Biochemist: The target is the Holliday junction resolvase RuvC from Nocardioidaceae: MLRVLGANATAGTLWFVIADDAVLSTPDTVSFQLASGKSRSDALRAGADELAAFLQRHKVDRVALAEPQPTQTTYQSLLGRMTVEIVLEFGASAVGIELERVSRQRIKASLGLDGRGSTSDFAKTYIDEPLAPHWTKKRDVAAMAALACS

The starting minibinder is: MEIVERGFKELDKFLRSISKHGPDEVIGLREKKEELMKSSSISDPFDILSSLLEFVEKVYKKLKKKKKKKK

Predicted structure:
């Protein structure tokens, strides 16, 4: 069966949920940020190594990374988000794990959802039991991405 | 090498989303990527990615300064 890591980035932090045969669980680390106090290149390398080890440790078969919605978010926040998303992609590639970027539209289609709303809005009705910690607008979106690719 | 291409595609999308004049900035990003890929002293994909991120950050700062100016 398929073990999917759902990921969602907010302002330079990645948030994680594991879907193991569509059953949601929390990995040993719920979030990731780039190290401070290093050159950018060194921080990117260290982050990619850390995420590669994380993926292997949890025996992840596939990464489902939620795409950002077009919003009134600052460009600086979007750049931070993109940076950690790319680092996750590098980590997954380093250990041969497939990473898929999953749009809100794909999540809706895959899970048979209709209507308006953010991915987090859909999570409120689609997922009966929220996981702790850092669920709303963080790990709930990661969970929806993981379920869409399960 | 493939990872650099994926990172480039995401940065390209970002530049297009923040600039209505996208062609000049997008061409600059592509030229920077090609320059770095040809350099024998910068073959590490993390060094290449770091340089591309720096380029995009500079473009963003220029666009922010243009928005503050009244014309």
């Amino acid at each position: 069966m398929l073990r999917v890591l759902g990921a969602n980035a907010t302002a330079g932090t990645l948030w994680f949920v594991i879907a193991d045969d569509a059953v949601l669980s929390t990995p040993d680390t719920v979030s990731f940020q780039l190290a401070s106090g290093k050159s950018r290149s060194d921080a990117l390398r260290a982050g990619a190594d850390e995420l590669a080890a994380f993926l292997q440790r949890h025996k992840v078969d596939r990464v489902a990374l939620a795409e950002p919605q077009p919003t009134q978010t600052t460009y600086q926040s979007l750049l931070g988000r993109m940076t950690v998303e790319i680092v996750l992609e590098f980590g997954a590639s380093a250990v041969g794990i497939e990473l898929e970027r999953v749009s809100r539209q794909r999540i809706k289609a895959s899970l048979g959802l209709d209507g308006r709303g953010s991915t987090s809005d859909f999570a409120k009705t689609y997922i009966d039991e929220p996981l702790a910690p850092h669920w709303t607008k963080k790990r709930d979106v990661a969970a929806m991405a993981a379920l869409a690719c399960s | 090498m493939e990872i650099v291409e994926r990172g480039f595609k995401e940065l390209d999308k970002f530049l297009r989303s923040i600039s209505k004049h996208g062609p000049d900035e997008v061409i600059g990003l592509r030229e920077k990527k090609e320059e770095l890929m040809k350099s024998s002293s910068i073959s590490d994909p993390f060094d290449i990615l770091s340089s591309l991120l720096e380029f995009v950050e500079k473009v963003y700062k220029k666009l922010k300064k243009k928005k503050k100016k009244k014309k």

How does it sit?

Structural biologist: Its first and third helices lie against a largely helical face of RuvC. Binder Leu11, Phe14, Phe46, Leu49 and Leu53 cover a hydrophobic patch that includes target Leu44, Leu79, Met82, Ile86 and Phe90. Around it, binder Glu10, Asp44 and Glu57 form salt bridges with target Arg101, Arg45 and Arg40, respectively. Nothing here is measured in a lab; structures and effects alike are computed.

Biochemist: How would you describe the impact of p.His21Glu with p.Lys67Arg on binding?

Structural biologist: Negligible, the prediction says. Neither histidine nor glutamate at binder position 21 makes steady contact, and Arg67 gives up only a glancing touch on target Tyr75. The starting design remains the running best.

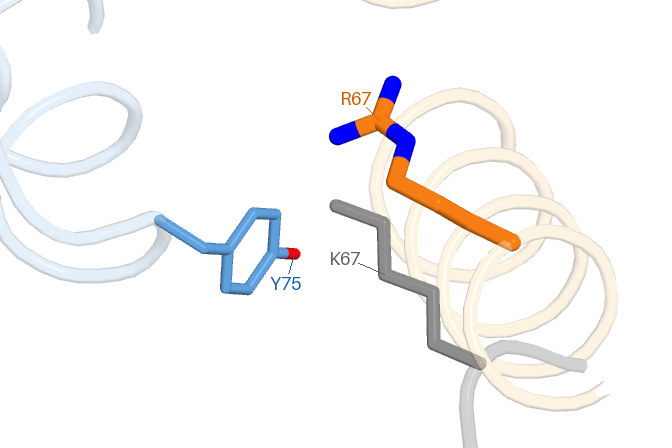
The p.Lys67Arg swap near target Tyr75, with the old side chain gray, the new one orange and target residues blue. Here and below, any dashes link polar atoms that lie close in one sampled model; the text follows the consensus of the predictions, so the two can differ.

Biochemist: Does p.Phe14Tyr with p.Ile18Leu give the target a stronger partner than the running best?

Structural biologist: No, a predicted equivalent, so neither is kept. On helix 1, Tyr14 retains target Leu78 and Met82 but trades Leu79 for Pro68, while position 18 shifts from target Tyr75 to Leu78. The packing seems merely redistributed.

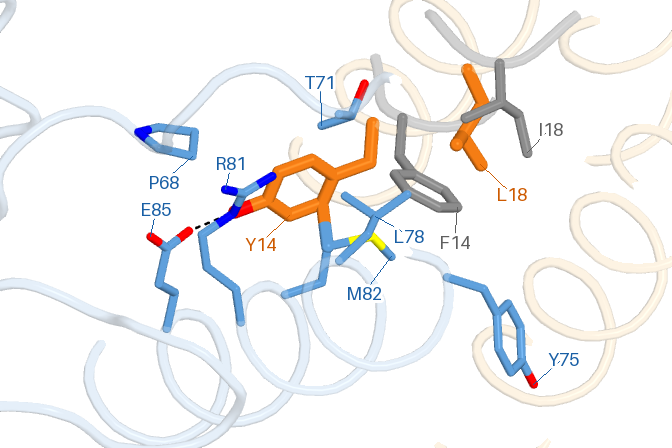
The p.Phe14Tyr and p.Ile18Leu swaps amid target Pro68, Tyr75, Leu78 and Met82.

Biochemist: Consider p.Glu10Lys, p.Leu49Phe and p.Tyr60Arg. Do they raise, lower or preserve binding?

Structural biologist: They preserve predicted binding and aren't adopted. Lys10 replaces the salt bridge to target Arg101 with a like-charge encounter, Phe49 loses target Leu44, and Arg60 holds only target Tyr75. These losses cost surprisingly little, suggesting that the bridge is dispensable.

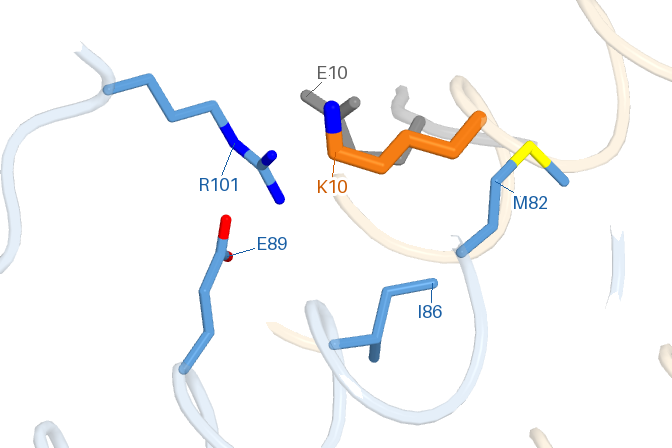
The p.Glu10Lys swap beside target Ile86, Glu89 and Arg101.

Biochemist: Should I worry about p.Asp47Asn with p.Leu53Asp?

Structural biologist: Yes, binding is predicted to worsen, and the variant is dropped. On helix 3, Asp47 hydrogen-bonds to target Ser41, and Leu53 rests against target Arg40 and Leu44. The variant can't be placed reliably, so its contacts are unknown. Burying a carboxylate in leucine's place is plausibly costly.

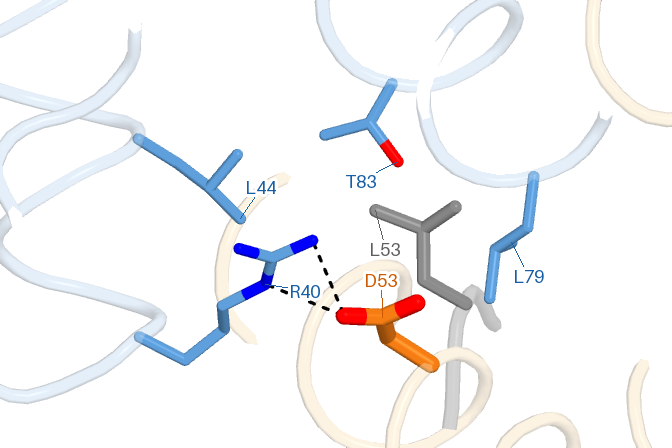
The p.Leu53Asp swap among target Arg40, Leu44, Leu79 and Thr83.

Biochemist: Verdict on p.Ile18Leu, p.Leu53Asp and p.Tyr60Leu?

Structural biologist: Detrimental in the prediction, so we stay put. Binder Ile18 and Tyr60 normally meet target Tyr75, but again no dependable pose emerges. Both weakened variants share Asp53, which makes it the likely cause, though it never appears alone.

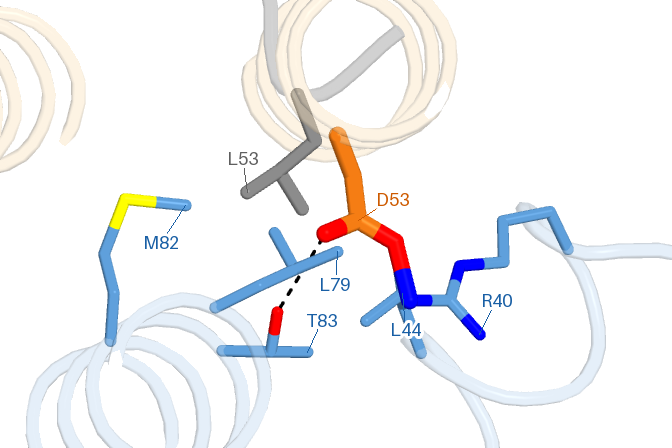
The p.Leu53Asp swap with target Arg40, Leu44, Leu79 and Met82.

Biochemist: For p.Ile3Tyr, p.Leu49Ile and p.Leu53Tyr, which way does binding move?

Structural biologist: Neither way, as modelled, and none is retained. Tyr53 loses target Leu44 but reaches Leu79, Met82, Thr83 and Ile86, hydrogen-bonding to Thr83. Tyr3 still meets target Phe90, which becomes Ile49's only partner. Gains may offset losses, and position 53 apparently accommodates a large ring.

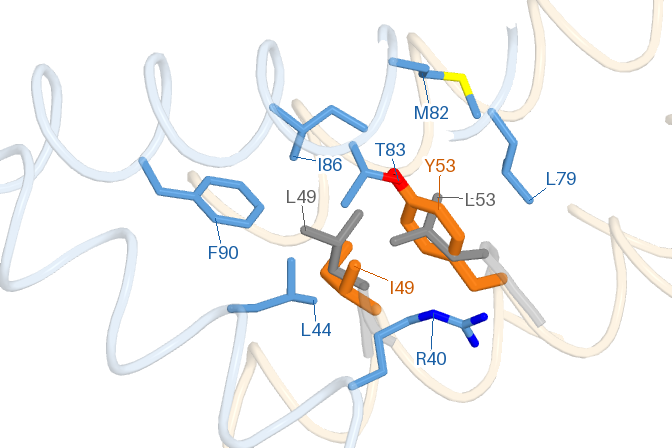
The p.Leu53Tyr and p.Leu49Ile swaps against target Leu44, Thr83, Ile86 and Phe90.

Biochemist: What impact do p.Arg6Asn and p.Phe14Ile have?

Structural biologist: Negligible, by the computation, so the start stands. The shorter Asn6 leaves target Glu89 and just grazes Ser93. Ile14 keeps target Met82 and exchanges Leu78 and Leu79 for Ile86, perhaps preserving enough hydrophobic cover.

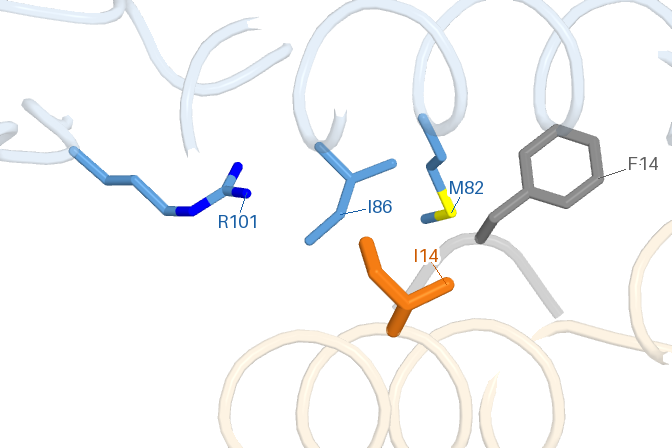
The p.Phe14Ile swap near target Met82 and Ile86, with the old binder overlaid on the new pose.

Biochemist: Do p.Ile3Leu, p.Phe14Tyr and p.Tyr60Phe make a stronger partner?

Structural biologist: Yes, a stronger predicted partner, and it becomes the running best. Leu3 stays on target Phe90. Tyr14 again reaches target Pro68, and now hydrogen-bonds to Glu85. Phe60, lacking a hydroxyl, leaves target Gln76 and spreads over Tyr75, Leu78, Leu79 and Met82, a mostly nonpolar surface that should suit it. Binder Lys13 also gains a salt bridge to target Glu67. Tyr14 appeared earlier without benefit, so the combination may matter.

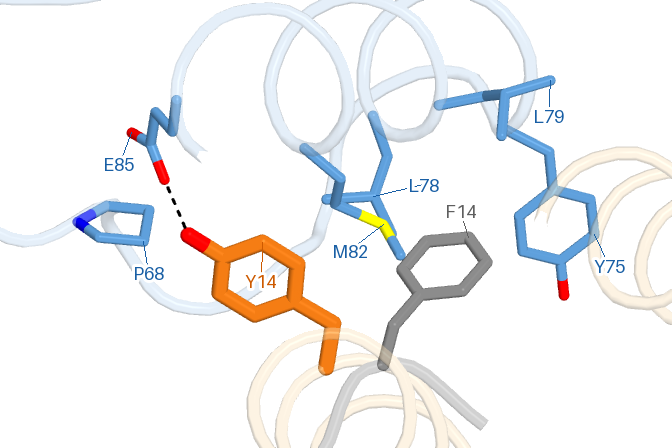
The p.Phe14Tyr swap amid target Pro68, Leu78, Met82 and Glu85.

Biochemist: Take p.Ser50Arg with p.Phe60Ser. Is binding raised, lowered or preserved?

Structural biologist: Lowered, in the prediction, so both are discarded. Ser60 only brushes target Tyr75 and Leu79, probably leaving that patch poorly covered. Arg50 loses target Ser41 and sits against Arg40, another positive side chain. Binder Tyr14 also loses its hydrogen bond. Either swap could be responsible.

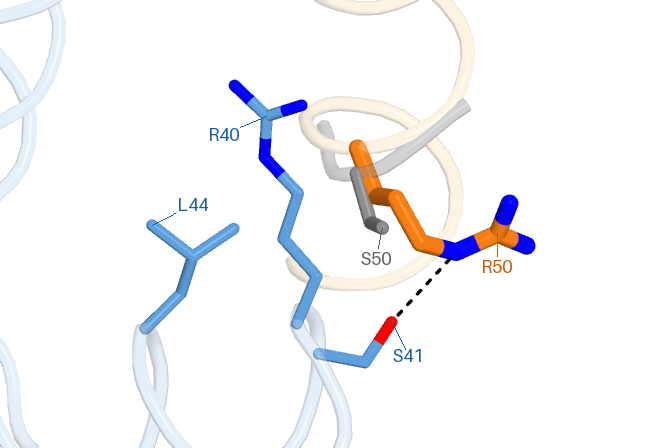
The p.Ser50Arg swap beside target Arg40, Ser41 and Leu44.

Biochemist: Is p.Ile18Val with p.Asp47Lys cause for concern?

Structural biologist: No, predicted binding holds level, and the running best is unchanged. The smaller Val18 loses target Tyr75 and scarcely reaches Leu78, while Lys47 forfeits the hydrogen bonds to target Ser41. Those contacts seem to contribute little.

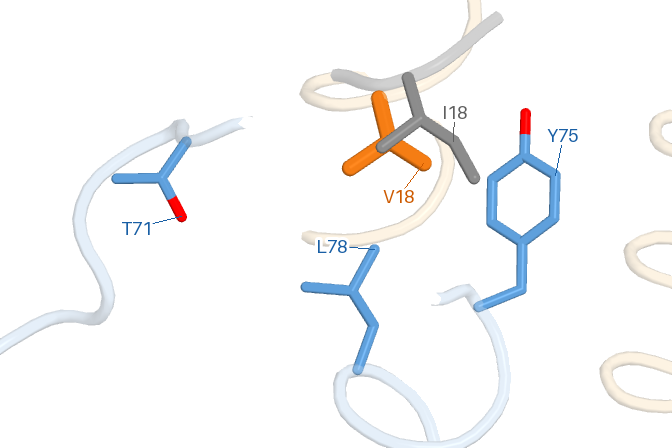
The p.Ile18Val swap near target Thr71, Tyr75 and Leu78.

Biochemist: Your verdict on p.Leu53Gln with p.Glu57Met?

Structural biologist: Severely detrimental, as computed, and rejected. Leu53 lies against target Arg40, Leu44 and Thr83, while Glu57 pairs with Arg40. The variant makes the first polar and removes the second's charge. With no trustworthy pose, I can't separate those effects.

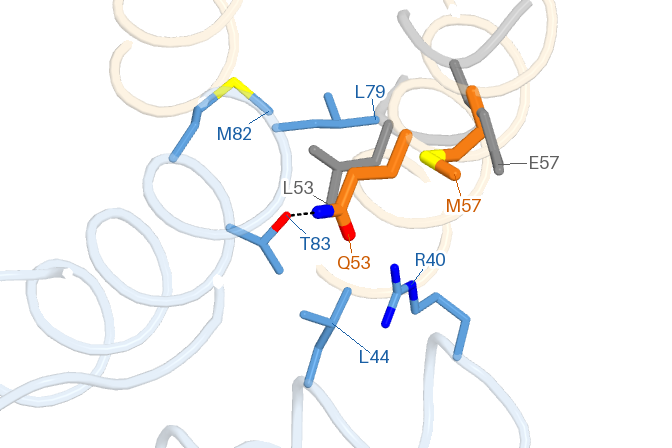
The p.Leu53Gln and p.Glu57Met swaps around target Arg40, Leu44 and Leu79.

Biochemist: In which direction do p.Leu53Lys and p.Leu63Ala take binding?

Structural biologist: Steeply downward in the prediction, so they go too. The pose is again uncertain. Ala63 removes a side chain that rests on target Tyr75, and Lys53 would bring positive charge near target Arg40. Aspartate, glutamine and lysine at 53 all accompany losses, suggesting a need for hydrophobic bulk.

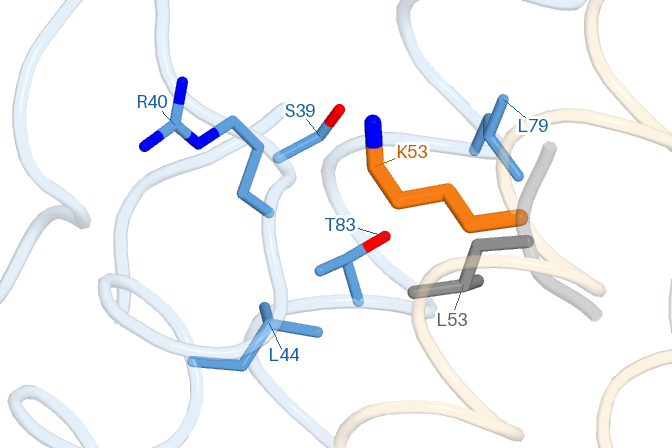
The p.Leu53Lys swap among target Arg40, Leu44, Leu79 and Thr83.

Biochemist: How would you describe the impact of p.Glu10Ile with p.Ser17Ile?

Structural biologist: Positive, the prediction says, giving a new running best. Ile10 still lies against target Ile86 and Arg101, shedding both the salt bridge and a likely repulsion from target Glu89. Ser17 has no steady contact, whereas Ile17 reaches target Pro68 and Leu78. Added nonpolar packing could explain the gain, though neither swap is isolated.

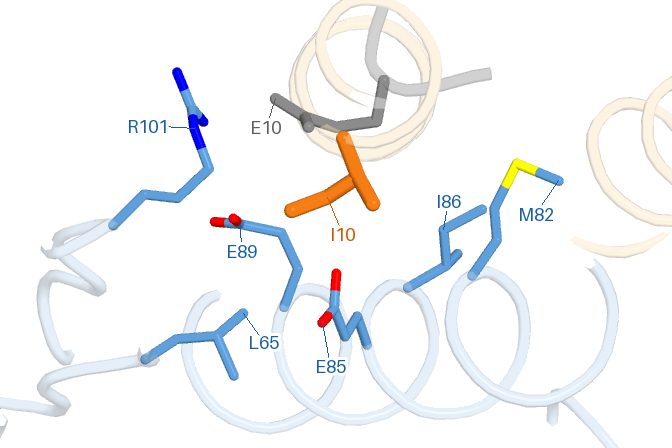
The p.Glu10Ile swap beside target Ile86, Glu89 and Arg101.

Biochemist: Would p.Lys9Ala with p.Tyr14Trp give a stronger partner?

Structural biologist: No, a weaker one is predicted, so we keep Lys9 and Tyr14. Position 9 goes from no steady contact to skimming target Arg101. Trp14 retains most of tyrosine's contacts, including the hydrogen bond to target Glu85, but binder Ile17 loses target Leu78. The larger ring may crowd its neighbor, though the contacts don't settle it.

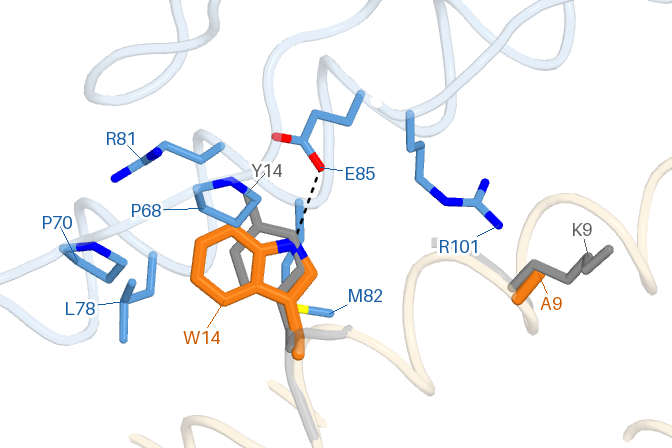
The p.Tyr14Trp and p.Lys9Ala swaps with target Pro68, Leu78, Glu85 and Arg101.

Biochemist: Consider p.Ser50Ala with p.Phe60Leu. What happens to binding?

Structural biologist: It's predicted to be preserved, and the pair isn't carried forward. Ala50 keeps target Arg40 and Ser41, and Leu60 covers target Tyr75, Leu78 and Leu79 as phenylalanine does. Neither the serine hydroxyl nor the aromatic ring looks essential.

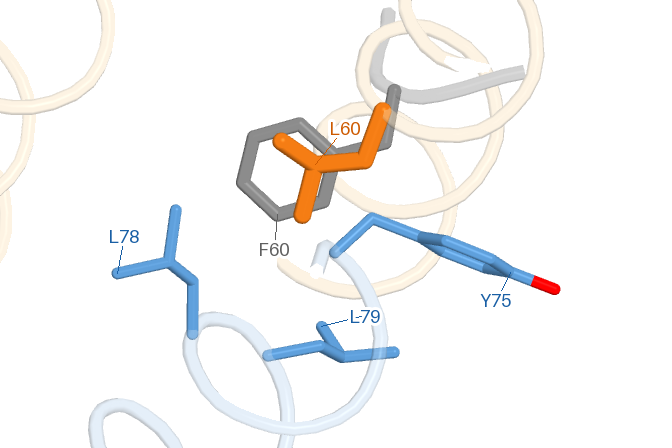
The p.Phe60Leu swap against target Tyr75, Leu78 and Leu79.

Biochemist: Should p.Ile27Ala with p.Asp47Glu worry me?

Structural biologist: No, they leave modelled binding alone, and we retain neither. Position 27, on helix 2, has no steady target contact either way. Glu47 keeps the carboxylate and the hydrogen bond to target Ser41.

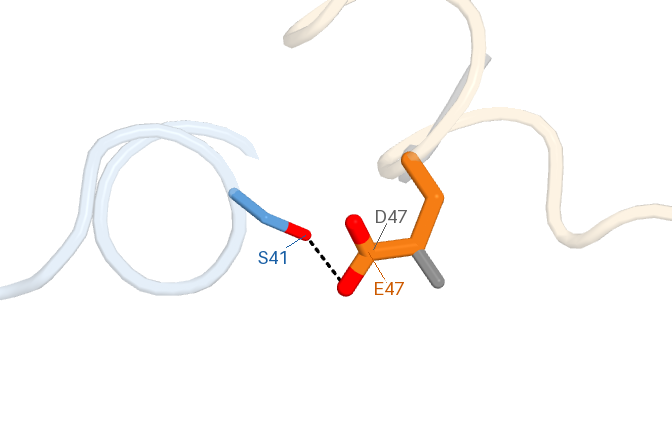
The p.Asp47Glu swap beside target Ser41.

Biochemist: Verdict on p.Phe46Pro with p.Glu54Arg?

Structural biologist: Predicted to be detrimental, so the running best stands. Pro46 keeps target Leu44 and Arg45 but loses the ring's reach to Ala48 and Phe90. Position 54 already lies against target Arg40, and arginine there brings like charges together. Lost packing and repulsion could both contribute.

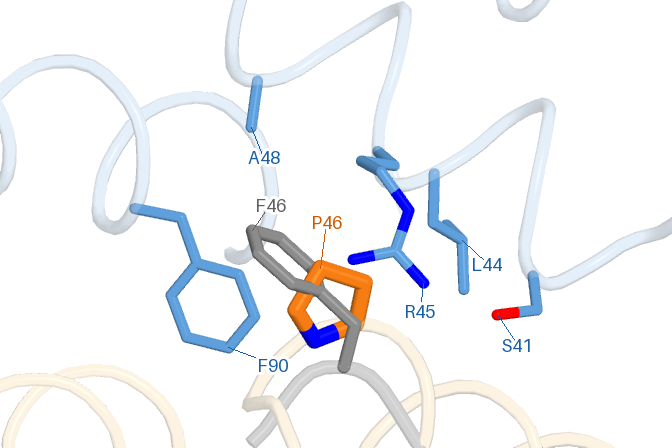
The p.Phe46Pro swap among target Leu44, Arg45, Ala48 and Phe90.

Biochemist: For p.Leu3Met with p.Phe60Leu, what is the direction of any change?

Structural biologist: Sharply upward in predicted binding, and this becomes the running best. Met3 keeps target Phe90 and adds Ser93 and Ala94, while Leu60 holds target Tyr75 and Leu79 but loses Leu78. Binder Arg6 gains a hydrogen bond to the backbone of target Ile97, and Ile10 shifts from target Arg101 toward Glu85 and Glu89. Leu60 was neutral alongside Ala50, so methionine's longer, flexible reach is the likelier explanation, though it's never tested alone.

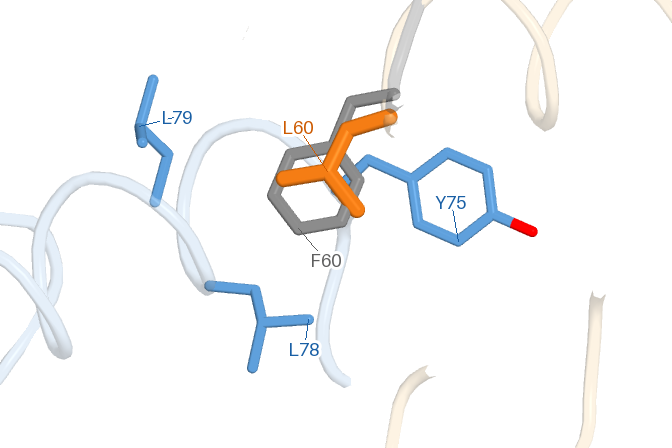
The p.Phe60Leu swap with target Tyr75, Leu78 and Leu79.

Biochemist: Which design is best overall?

Structural biologist: That last one, with a confidently modelled interface and far better predicted binding than the start. It carries p.Ile3Met, p.Glu10Ile, p.Phe14Tyr, p.Ser17Ile and p.Tyr60Leu: MEMVERGFKILDKYLRIISKHGPDEVIGLREKKEELMKSSSISDPFDILSSLLEFVEKVLKKLKKKKKKKK

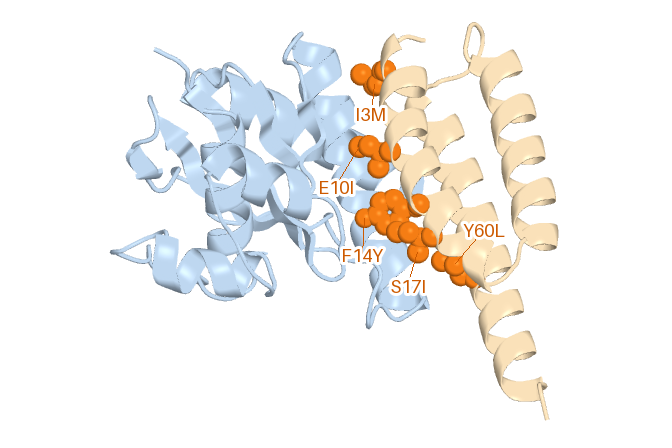
The final complex, with the target pale blue, the binder pale orange and side chains that differ from the start as orange spheres.

Biochemist: So what does this target want from a binder?

Structural biologist: The predictions favor broad hydrophobic cover from two helices. On helix 3, that means Phe46 and Leu49 over target Leu44 and Phe90, leucine or tyrosine at 53, and leucine or phenylalanine at 60 against target Tyr75 and Leu79. On helix 1, they favor methionine at 3 reaching past target Phe90, isoleucines at 10 and 17, and tyrosine at 14, which combines packing with a hydrogen bond to target Glu85.

Around that core, binder Arg6, Lys13, Asp44 and Glu57 complement target Glu89, Glu67, Arg45 and Arg40, respectively, while binder positions 18 and 47 look forgiving. Since the swaps come in groups, the warnings are inferences: avoid charged or amide side chains at 53, positive charges near target Arg40, serine at 60, proline at 46 and tryptophan at 14.